# A nanobody against a bacterial PadR family regulator

The surface this nanobody covers on its target, a bacterial PadR family transcriptional regulator, has two neighboring parts. One is the end of a helix and the acidic loop after it, with an arginine nearby on a strand. The other is the face of a later helix, where lysine and glutamine flank valine and leucine.

Target sequence: MLNKELVAASSTPLILSILAEGESYGYEIIQRISELSEEEISWSEGMLYPVLHRLEKEELVTSEWRLMDSGRKRKYYRLNKKGVSALQEEKHQWGIVNNTLNRLWKGSYA

Starting nanobody: EVQLVESGGGVVQPGGSLRLSCVASRITSSDDVMAWYRQTPGNQRDWLATIISDGVALYADSVKGRFTVSRDNAKNTVYLQMNSLRPEDTALYYCRDLDTGYWGQGTLVTVSS

Modelled complex:
Amino acid sequence: MLNKELVAASSTPLILSILAEGESYGYEIIQRISELSEEEISWSEGMLYPVLHRLEKEELVTSEWRLMDSGRKRKYYRLNKKGVSALQEEKHQWGIVNNTLNRLWKGSYA
Amino acid sequence: EVQLVESGGGVVQPGGSLRLSCVASRITSSDDVMAWYRQTPGNQRDWLATIISDGVALYADSVKGRFTVSRDNAKNTVYLQMNSLRPEDTALYYCRDLDTGYWGQGTLVTVSS
């Protein structure tokens, strides 16, 4: 389990990275993150949706409602232009930290 | 409506290069986000790269360093330069307009000796 500060710091690059692969909706995003982290990251909807709403307000993602075959509506999110630029910056910043730590750890943590 | 036409696919030997093109039939707004995908038989489409109107690009790890996405906004064209091709790059390649969700028809790339 990641601590709260690391979860908060990683939420933006995680969500934007998933949406870079294609549009998605809340439940699917939670499942994808859990799968990729081998269940070490387990978000609730109560944790996810405030981040998604902030990303949408910051104009990094766009959402639309879709009518599913079941008759239910589902809110899909997609990465927009500012979101692509933001993700590139996130990857750069995290790369700096990762590379620095790895050099100090001499690859022992890899 | 919006039509996307990929071209440039063909047969190439391992280690070779190809440049794919994706031409859009209609100009979209300044939020234009374009992406490349590929599909092997029996599998879902895999994301490869995304590019926005000002040229900022994102790449999947599987192709980073070998593939380069670029665009010519005057021609409504997005390119995928594929270098150091391997047999596992054999696939049907698609472009997608992420703002509208439209897909192209695909162009086949075969990497074989």
């Amino acid at each position: 389990m990641l601590n709260k500060e690391l979860v908060a710091a990683s939420s933006t690059p995680l969500i934007l990275s998933i949406l870079a692969e294609g549009e998605s909706y809340g439940y699917e995003i939670i499942q994808r993150i859990s799968e990729l982290s081998e269940e070490e990251i387990s978000w609730s909807e109560g944790m996810l949706y405030p981040v998604l709403h902030r990303l949408e307000k910051e104009e990094l993602v766009t959402s639309e409602w879709r009518l599913m075959d079941s008759g239910r509506k589902r809110k899909y999110y997609r990465l927009n232009k500012k979101g692509v630029s933001a993700l590139q910056e996130e990857k750069h910043q995290w790369g700096i930290v990762n590379n620095t730590l790895n050099r100090l750890w001499k690859g022992s943590y890899a | 409506e919006v039509q996307l036409v990929e071209s440039g696919g063909g047969v190439v030997q391992p280690g070779g290069s190809l440049r794919l093109s994706c031409v859009a039939s209609r100009i979209t707004s300044s939020d234009d986000v374009m992406a490349w995908y590929r599909q092997t038989p029996g599998n879902q489409r895999d994301w490869l790269a995304t590019i926005i109107s000002d040229g900022v690009a994102l790449y999947a790890d599987s192709v980073k360093g070998r593939f380069t996405v670029s665009r010519d906004n005057a021609k409504n064209t997005v390119y995928l330069q594929m270098n150091s091709l391997r047999p596992e790059d054999t696939a049907l390649y698609y472009c997608r307009d992420l703002d509208t969700g439209y897909w192209g028809q695909g162009t086949l790339v075969t990497v074989s000796s």

Residues are numbered sequentially along each chain, not by an antibody scheme. All structures and outcomes here are computed predictions, with no binding experiment behind them.

At the start, the binder's CDR2 lies along the later helix, contacting target Lys81, Val84, Leu87 and Gln88. Its framework residues Tyr37 and Trp47 hydrogen-bond to the backbone of target Glu21 and Ala20, respectively, while CDR3 forms salt bridges with target Glu23 and Arg78. Each mutant is compared with the baseline, the best design up to that point.

## CDR2 along the helix

The Ser53Asp mutant's predicted affinity is lower than the baseline's. Binder Ser53, in CDR2, hydrogen-bonds to target Lys81, whereas the mutant has no reliable docked structure. Aspartate looks like a natural partner for lysine, but complementary charge helps only when the geometry suits it. The small, neutral hydroxyl may simply fit this spot better.

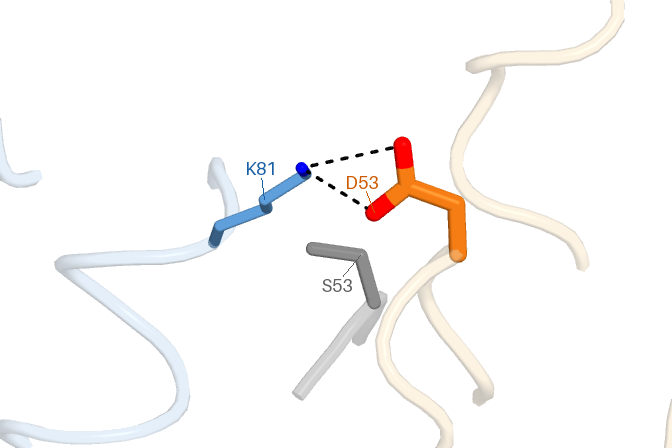
Ser53Asp beside target Lys81, with the old side chain in gray, the new one in orange and target residues in blue. Each close-up shows one of several predicted models, with close polar atoms joined by dashes; the description keeps to bonds found in a majority of the models.

Ala57Glu is predicted to be unfavorable for binding. Binder Ala57, also in CDR2, only grazes target Gln88, and with glutamate the complex cannot be modelled with confidence. So faint a contact does not explain the loss, although a longer, charged side chain might disturb the loop.

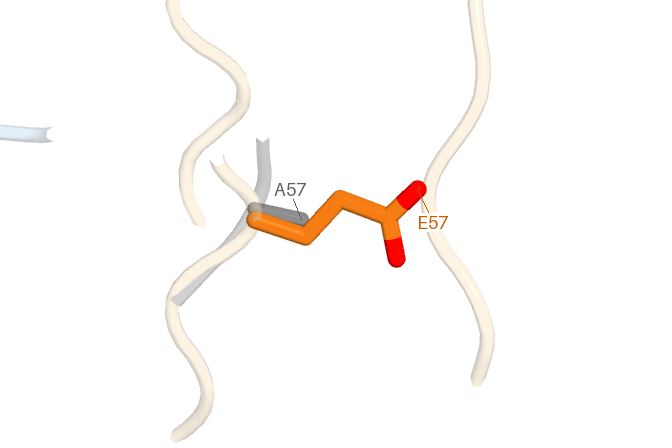
Ala57Glu laid onto the earlier design's pose, with no target residue close enough to be drawn.

## CDR3 near the acidic loop

If the binder takes on Leu98Tyr, its engagement with the target is expected to be enhanced. Leu98 in CDR3 makes only glancing contact with target Arg78. Tyr98 hydrogen-bonds to that arginine through its own backbone, and binder Val33 gains contact with target Val84. Since the new bond uses the main chain, the gain may reflect how the loop settles more than any need for a ring. This mutant becomes the baseline.

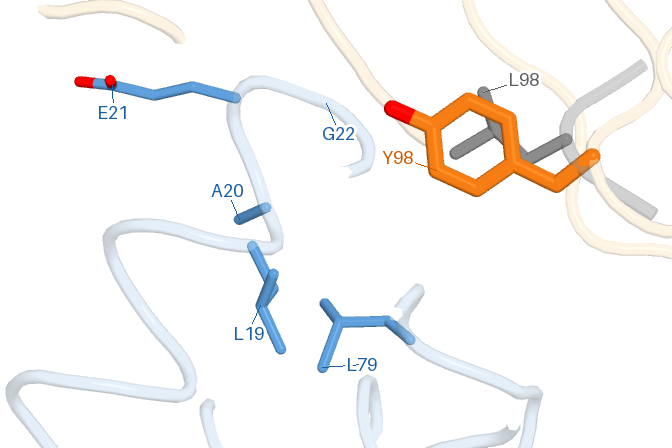
Leu98Tyr with target Leu19, Ala20, Glu21, Gly22 and Leu79.

With Gly101Ser, computed affinity falls below the baseline's. Binder Gly101, in CDR3, has no consistent contact with the target. Serine brushes target Glu23 and Arg66, while the contact between binder Val33 and target Val84 disappears. The added hydroxyl apparently finds no firm partner, and the edit is dropped.

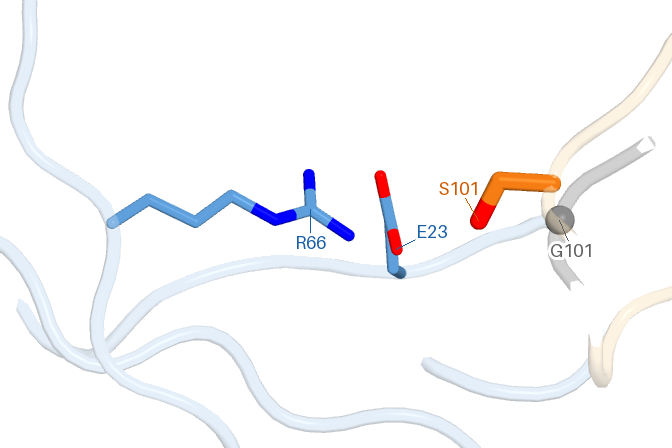
Gly101Ser with target Glu23 and Arg66.

## Around target Lys81

Ser53Pro is modelled as strongly unfavorable for binding. The hydrogen bond from binder Ser53 to target Lys81 gives way to a complex with no dependable placement. Proline removes the hydroxyl and constrains the backbone, and either change could matter. Together with the aspartate result, this suggests a preference for serine's particular size and hydrogen bonding.

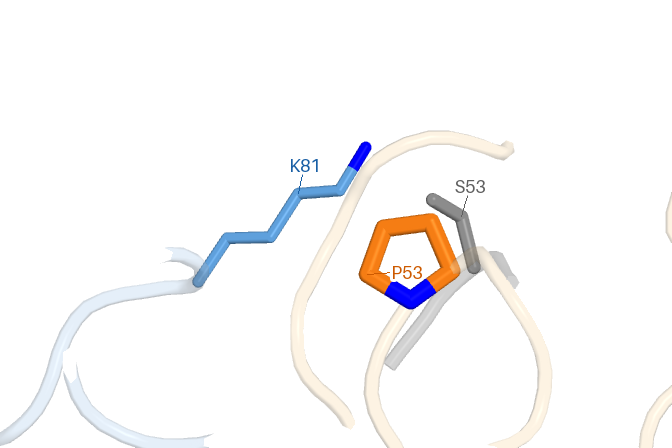
Ser53Pro laid onto the earlier design's pose, with target Lys81.

With Ile52Thr, the binder is predicted to engage the target better. Both residues at this CDR2 position rest against target Lys81 and Val84, and binder Asp54 now contacts Lys81 too. Threonine keeps isoleucine's branching at the beta carbon but is smaller and more polar, which may let the loop nestle around the lysine. The baseline now carries Ile52Thr + Leu98Tyr.

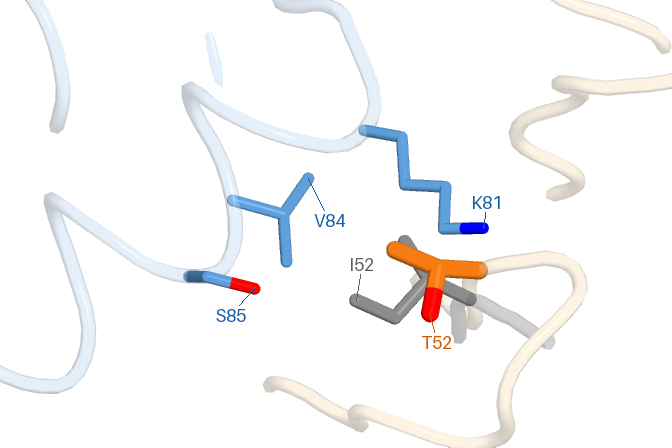
Ile52Thr with target Lys81, Val84 and Ser85.

## CDR3 and target Arg78

On this baseline, the Gly101Ser mutant's predicted affinity is about unchanged. Neither glycine nor serine holds a steady target contact, though binder Asp54 loses its contact with target Lys81. Glycine stays. The same edit was unfavorable earlier, so its effect seems to depend on the rest of the binder.

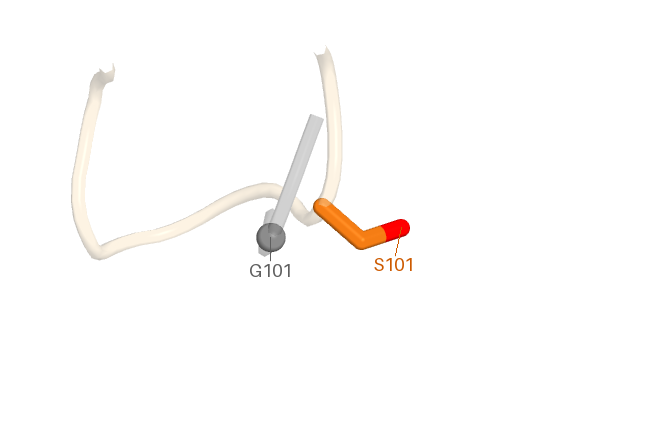
Gly101Ser, with no target residue near enough to be drawn.

Tyr98Ala is computed to be highly unfavorable for binding. In the baseline, binder Tyr98 hydrogen-bonds to the backbone of target Ala20 and, through its own backbone, to target Arg78. The alanine mutant yields no trustworthy pose. Alanine has the same main-chain groups, so the side chain probably matters, perhaps by filling space and supporting the loop.

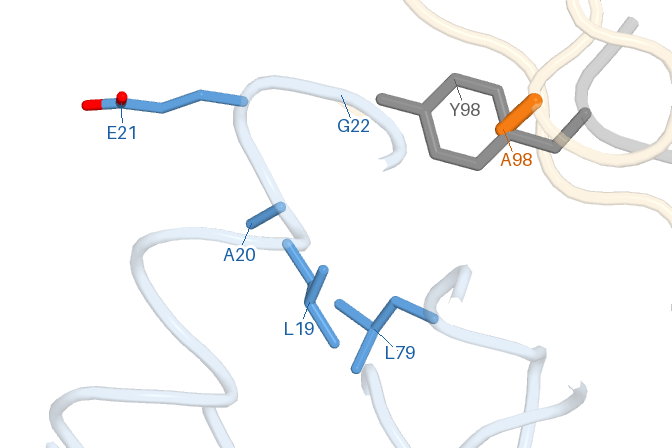
Tyr98Ala with target Leu19, Ala20, Glu21, Gly22 and Leu79.

If the binder takes on Asp99Ser, its predicted engagement is roughly preserved. The salt bridge between this CDR3 aspartate and target Arg78 dwindles to a light touch. Meanwhile, binder Tyr98 settles against target Ala20 and Gly22, and binder Trp47 stops packing against Ala20. The rearrangement may compensate, or the bridge may be worth little, as is common for ion pairs exposed to water. The baseline keeps Asp99.

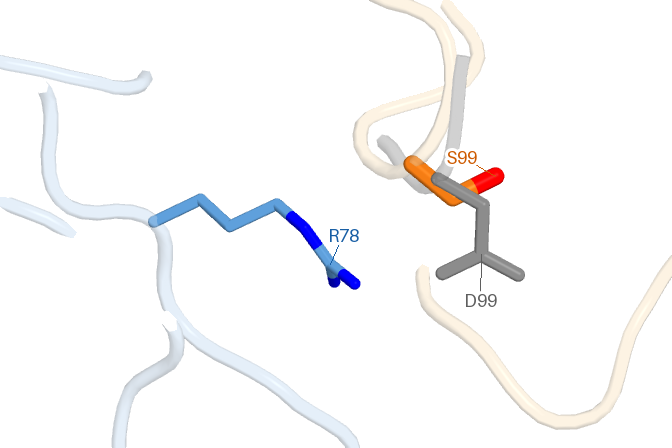
Asp99Ser with target Arg78.

The Tyr98Gln mutant appears, by computation, to have higher affinity than the baseline. Tyrosine's hydrogen bonds to target Ala20 and Arg78 are gone, and glutamine only skims those residues, so the contacts do not account for the gain. One reading of all four residues tried is that position 98 benefits from a side chain of some length with a polar tip. Gln98 is carried forward alongside Thr52.

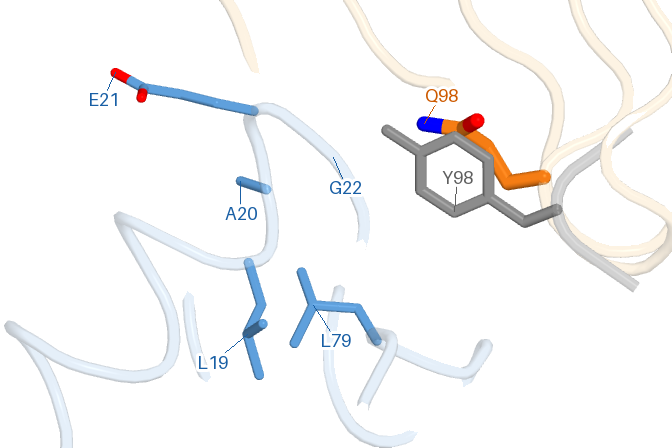
Tyr98Gln with target Leu19, Ala20, Glu21, Gly22 and Leu79.

## Packing around target Val84

Leu58Gly is predicted to be very unfavorable for binding. Binder Leu58, in CDR2, lies across target Val84, Leu87 and Gln88, and the glycine mutant has no convincing docked arrangement. Removing the side chain presumably uncovers this largely hydrophobic patch, and glycine may loosen the backbone as well.

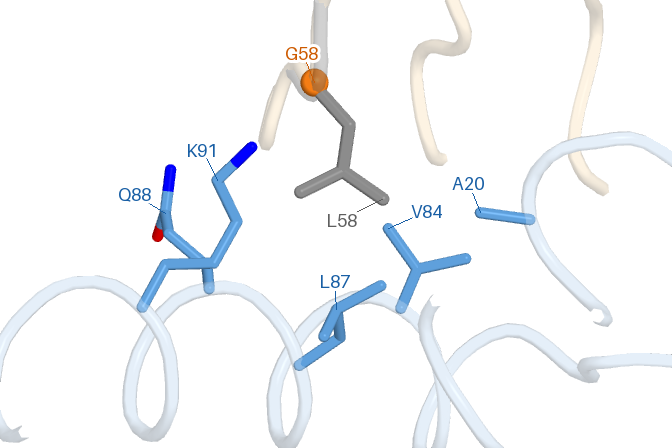
Leu58Gly laid onto the earlier design's pose, with target Ala20, Val84, Leu87, Gln88 and Lys91.

If the binder takes on Thr52Leu, its modelled engagement is severely impaired. Binder Thr52 fits against target Lys81 and Val84, but with leucine the binder cannot be placed reliably. Isoleucine, an isomer of leucine, makes both contacts, so hydrophobicity alone is an unlikely cause. Shape offers a better explanation: threonine and isoleucine branch at the beta carbon, while leucine branches one carbon farther out.

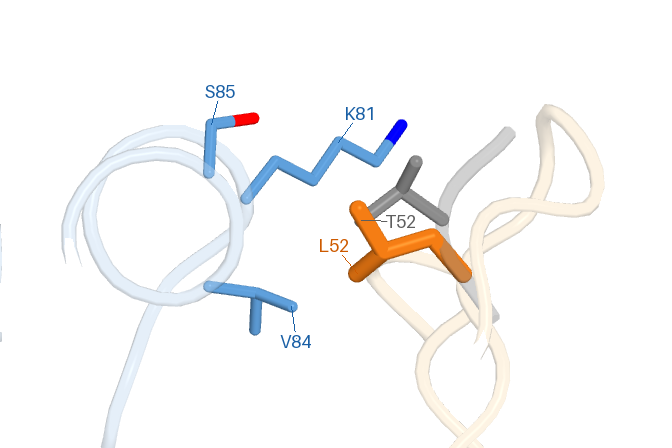
Thr52Leu with target Lys81, Val84 and Ser85.

## Charged contacts and the helix face

The Arg96Asp mutant's predicted affinity is far below the baseline's. Binder Arg96, in CDR3, forms a salt bridge with target Glu23, and reversing its charge leaves no credible model of the complex. Aspartate probably brings repulsion from this acidic loop as well as breaking the bridge. The result therefore cannot tell us what the bridge alone is worth.

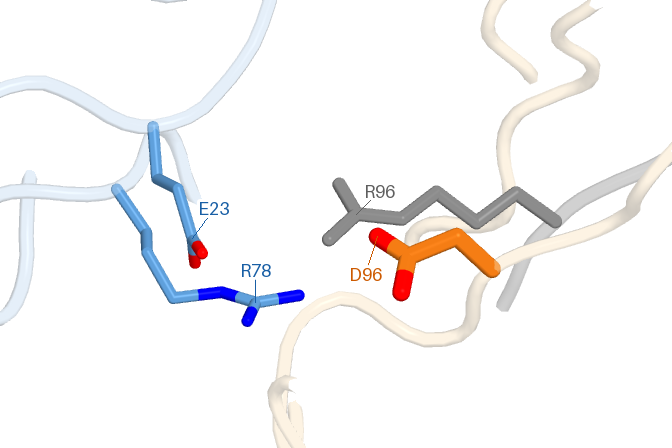
Arg96Asp with target Glu23 and Arg78.

Asp32His is expected to be unfavorable for binding. In the baseline, binder Asp32 in CDR1 lies against target Lys81, whereas histidine keeps no lasting target contact. Although the original contact is not a salt bridge, a negative charge near the lysine plausibly helps, and the bulkier, mostly neutral histidine cannot supply it.

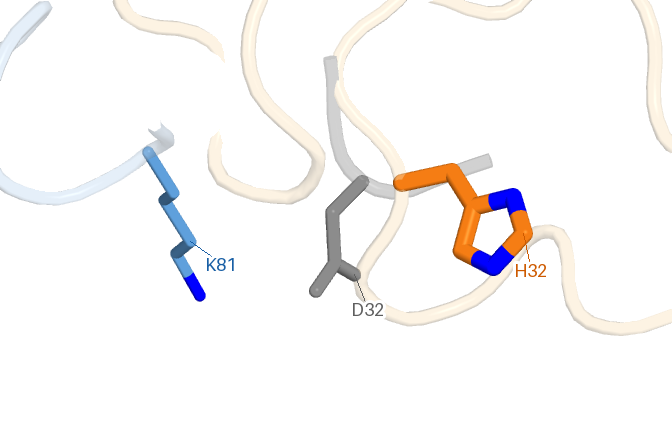
Asp32His with target Lys81.

With Val56Leu, engagement with the target is predicted to suffer greatly. Binder Val56, in CDR2, contacts target Gln88, and leucine extends this to Val84 and Ser85. Elsewhere, however, binder Asp32 loses target Lys81, and binder Tyr37 loses its hydrogen bond to the backbone of target Glu21. The larger side chain may shift the whole binder, so that extra local packing costs contacts on both parts of the surface.

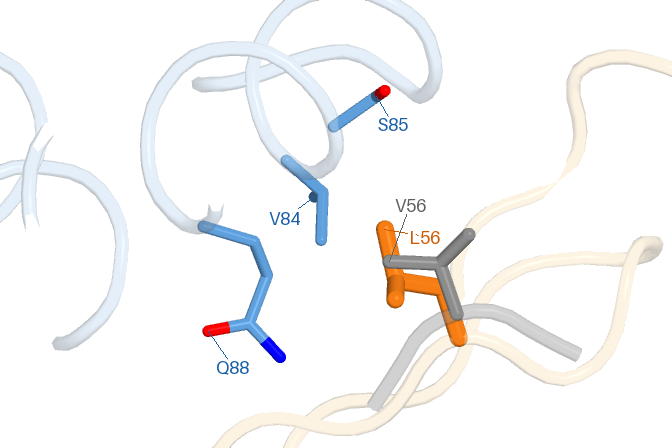
Val56Leu with target Val84, Ser85 and Gln88.

For Asp54Tyr, computed affinity is much lower than the baseline's. Binder Asp54, in CDR2, sits against target Lys81, and the tyrosine mutant finds no well-defined pose. The edit removes a negative charge and adds a large ring at once, and either could upset the fit around the lysine.

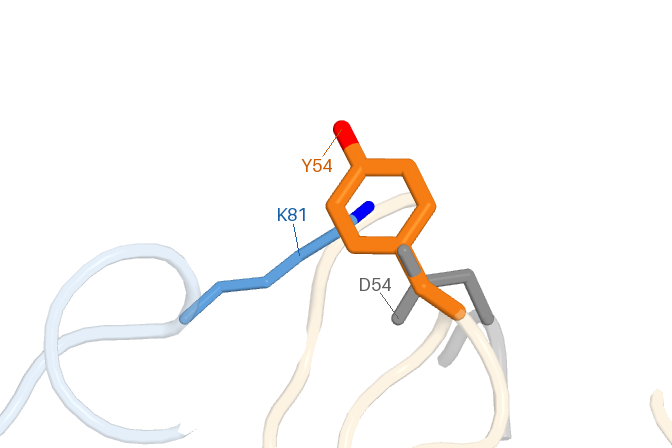
Asp54Tyr laid onto the earlier design's pose, with target Lys81.

## The interface as a whole

The best design overall carries Ile52Thr + Leu98Gln, the latter reached by way of tyrosine. It is predicted to bind far better than the starting nanobody, though its modelled interface is only moderately confident.

Final nanobody: EVQLVESGGGVVQPGGSLRLSCVASRITSSDDVMAWYRQTPGNQRDWLATITSDGVALYADSVKGRFTVSRDNAKNTVYLQMNSLRPEDTALYYCRDQDTGYWGQGTLVTVSS

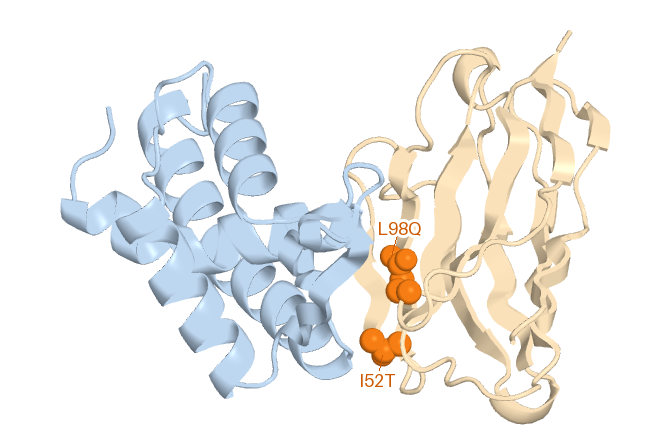
The whole final complex, with the target in pale blue, the binder in pale orange and the side chains that differ from the start as orange spheres.

Around target Lys81, the predictions favor compact, polar binder residues: a beta-branched threonine at 52, a hydrogen-bonding serine at 53, and aspartates at 32 and 54. Farther along the helix, they favor leucine at 58 to cover target Val84, Leu87 and Gln88, with the smaller valine at 56 and alanine at 57.

At the acidic loop, they favor binder Arg96 opposite target Glu23 and a polar side chain of some length at 98, with glutamine the best of those tried. The charge at binder position 99 appears dispensable, and serine at 101 offers no gain. Binder Tyr37 and Trp47 still hold the target backbone at Glu21 and Ala20, but neither was edited, so their contribution is untested.

The predictions argue against added bulk in CDR2, aspartate or proline at 53, stripping down the side chains at 58 or 98, and a negative charge facing target Glu23. On this surface, they seem to reward a well-fitting side chain more than a longer list of contacts.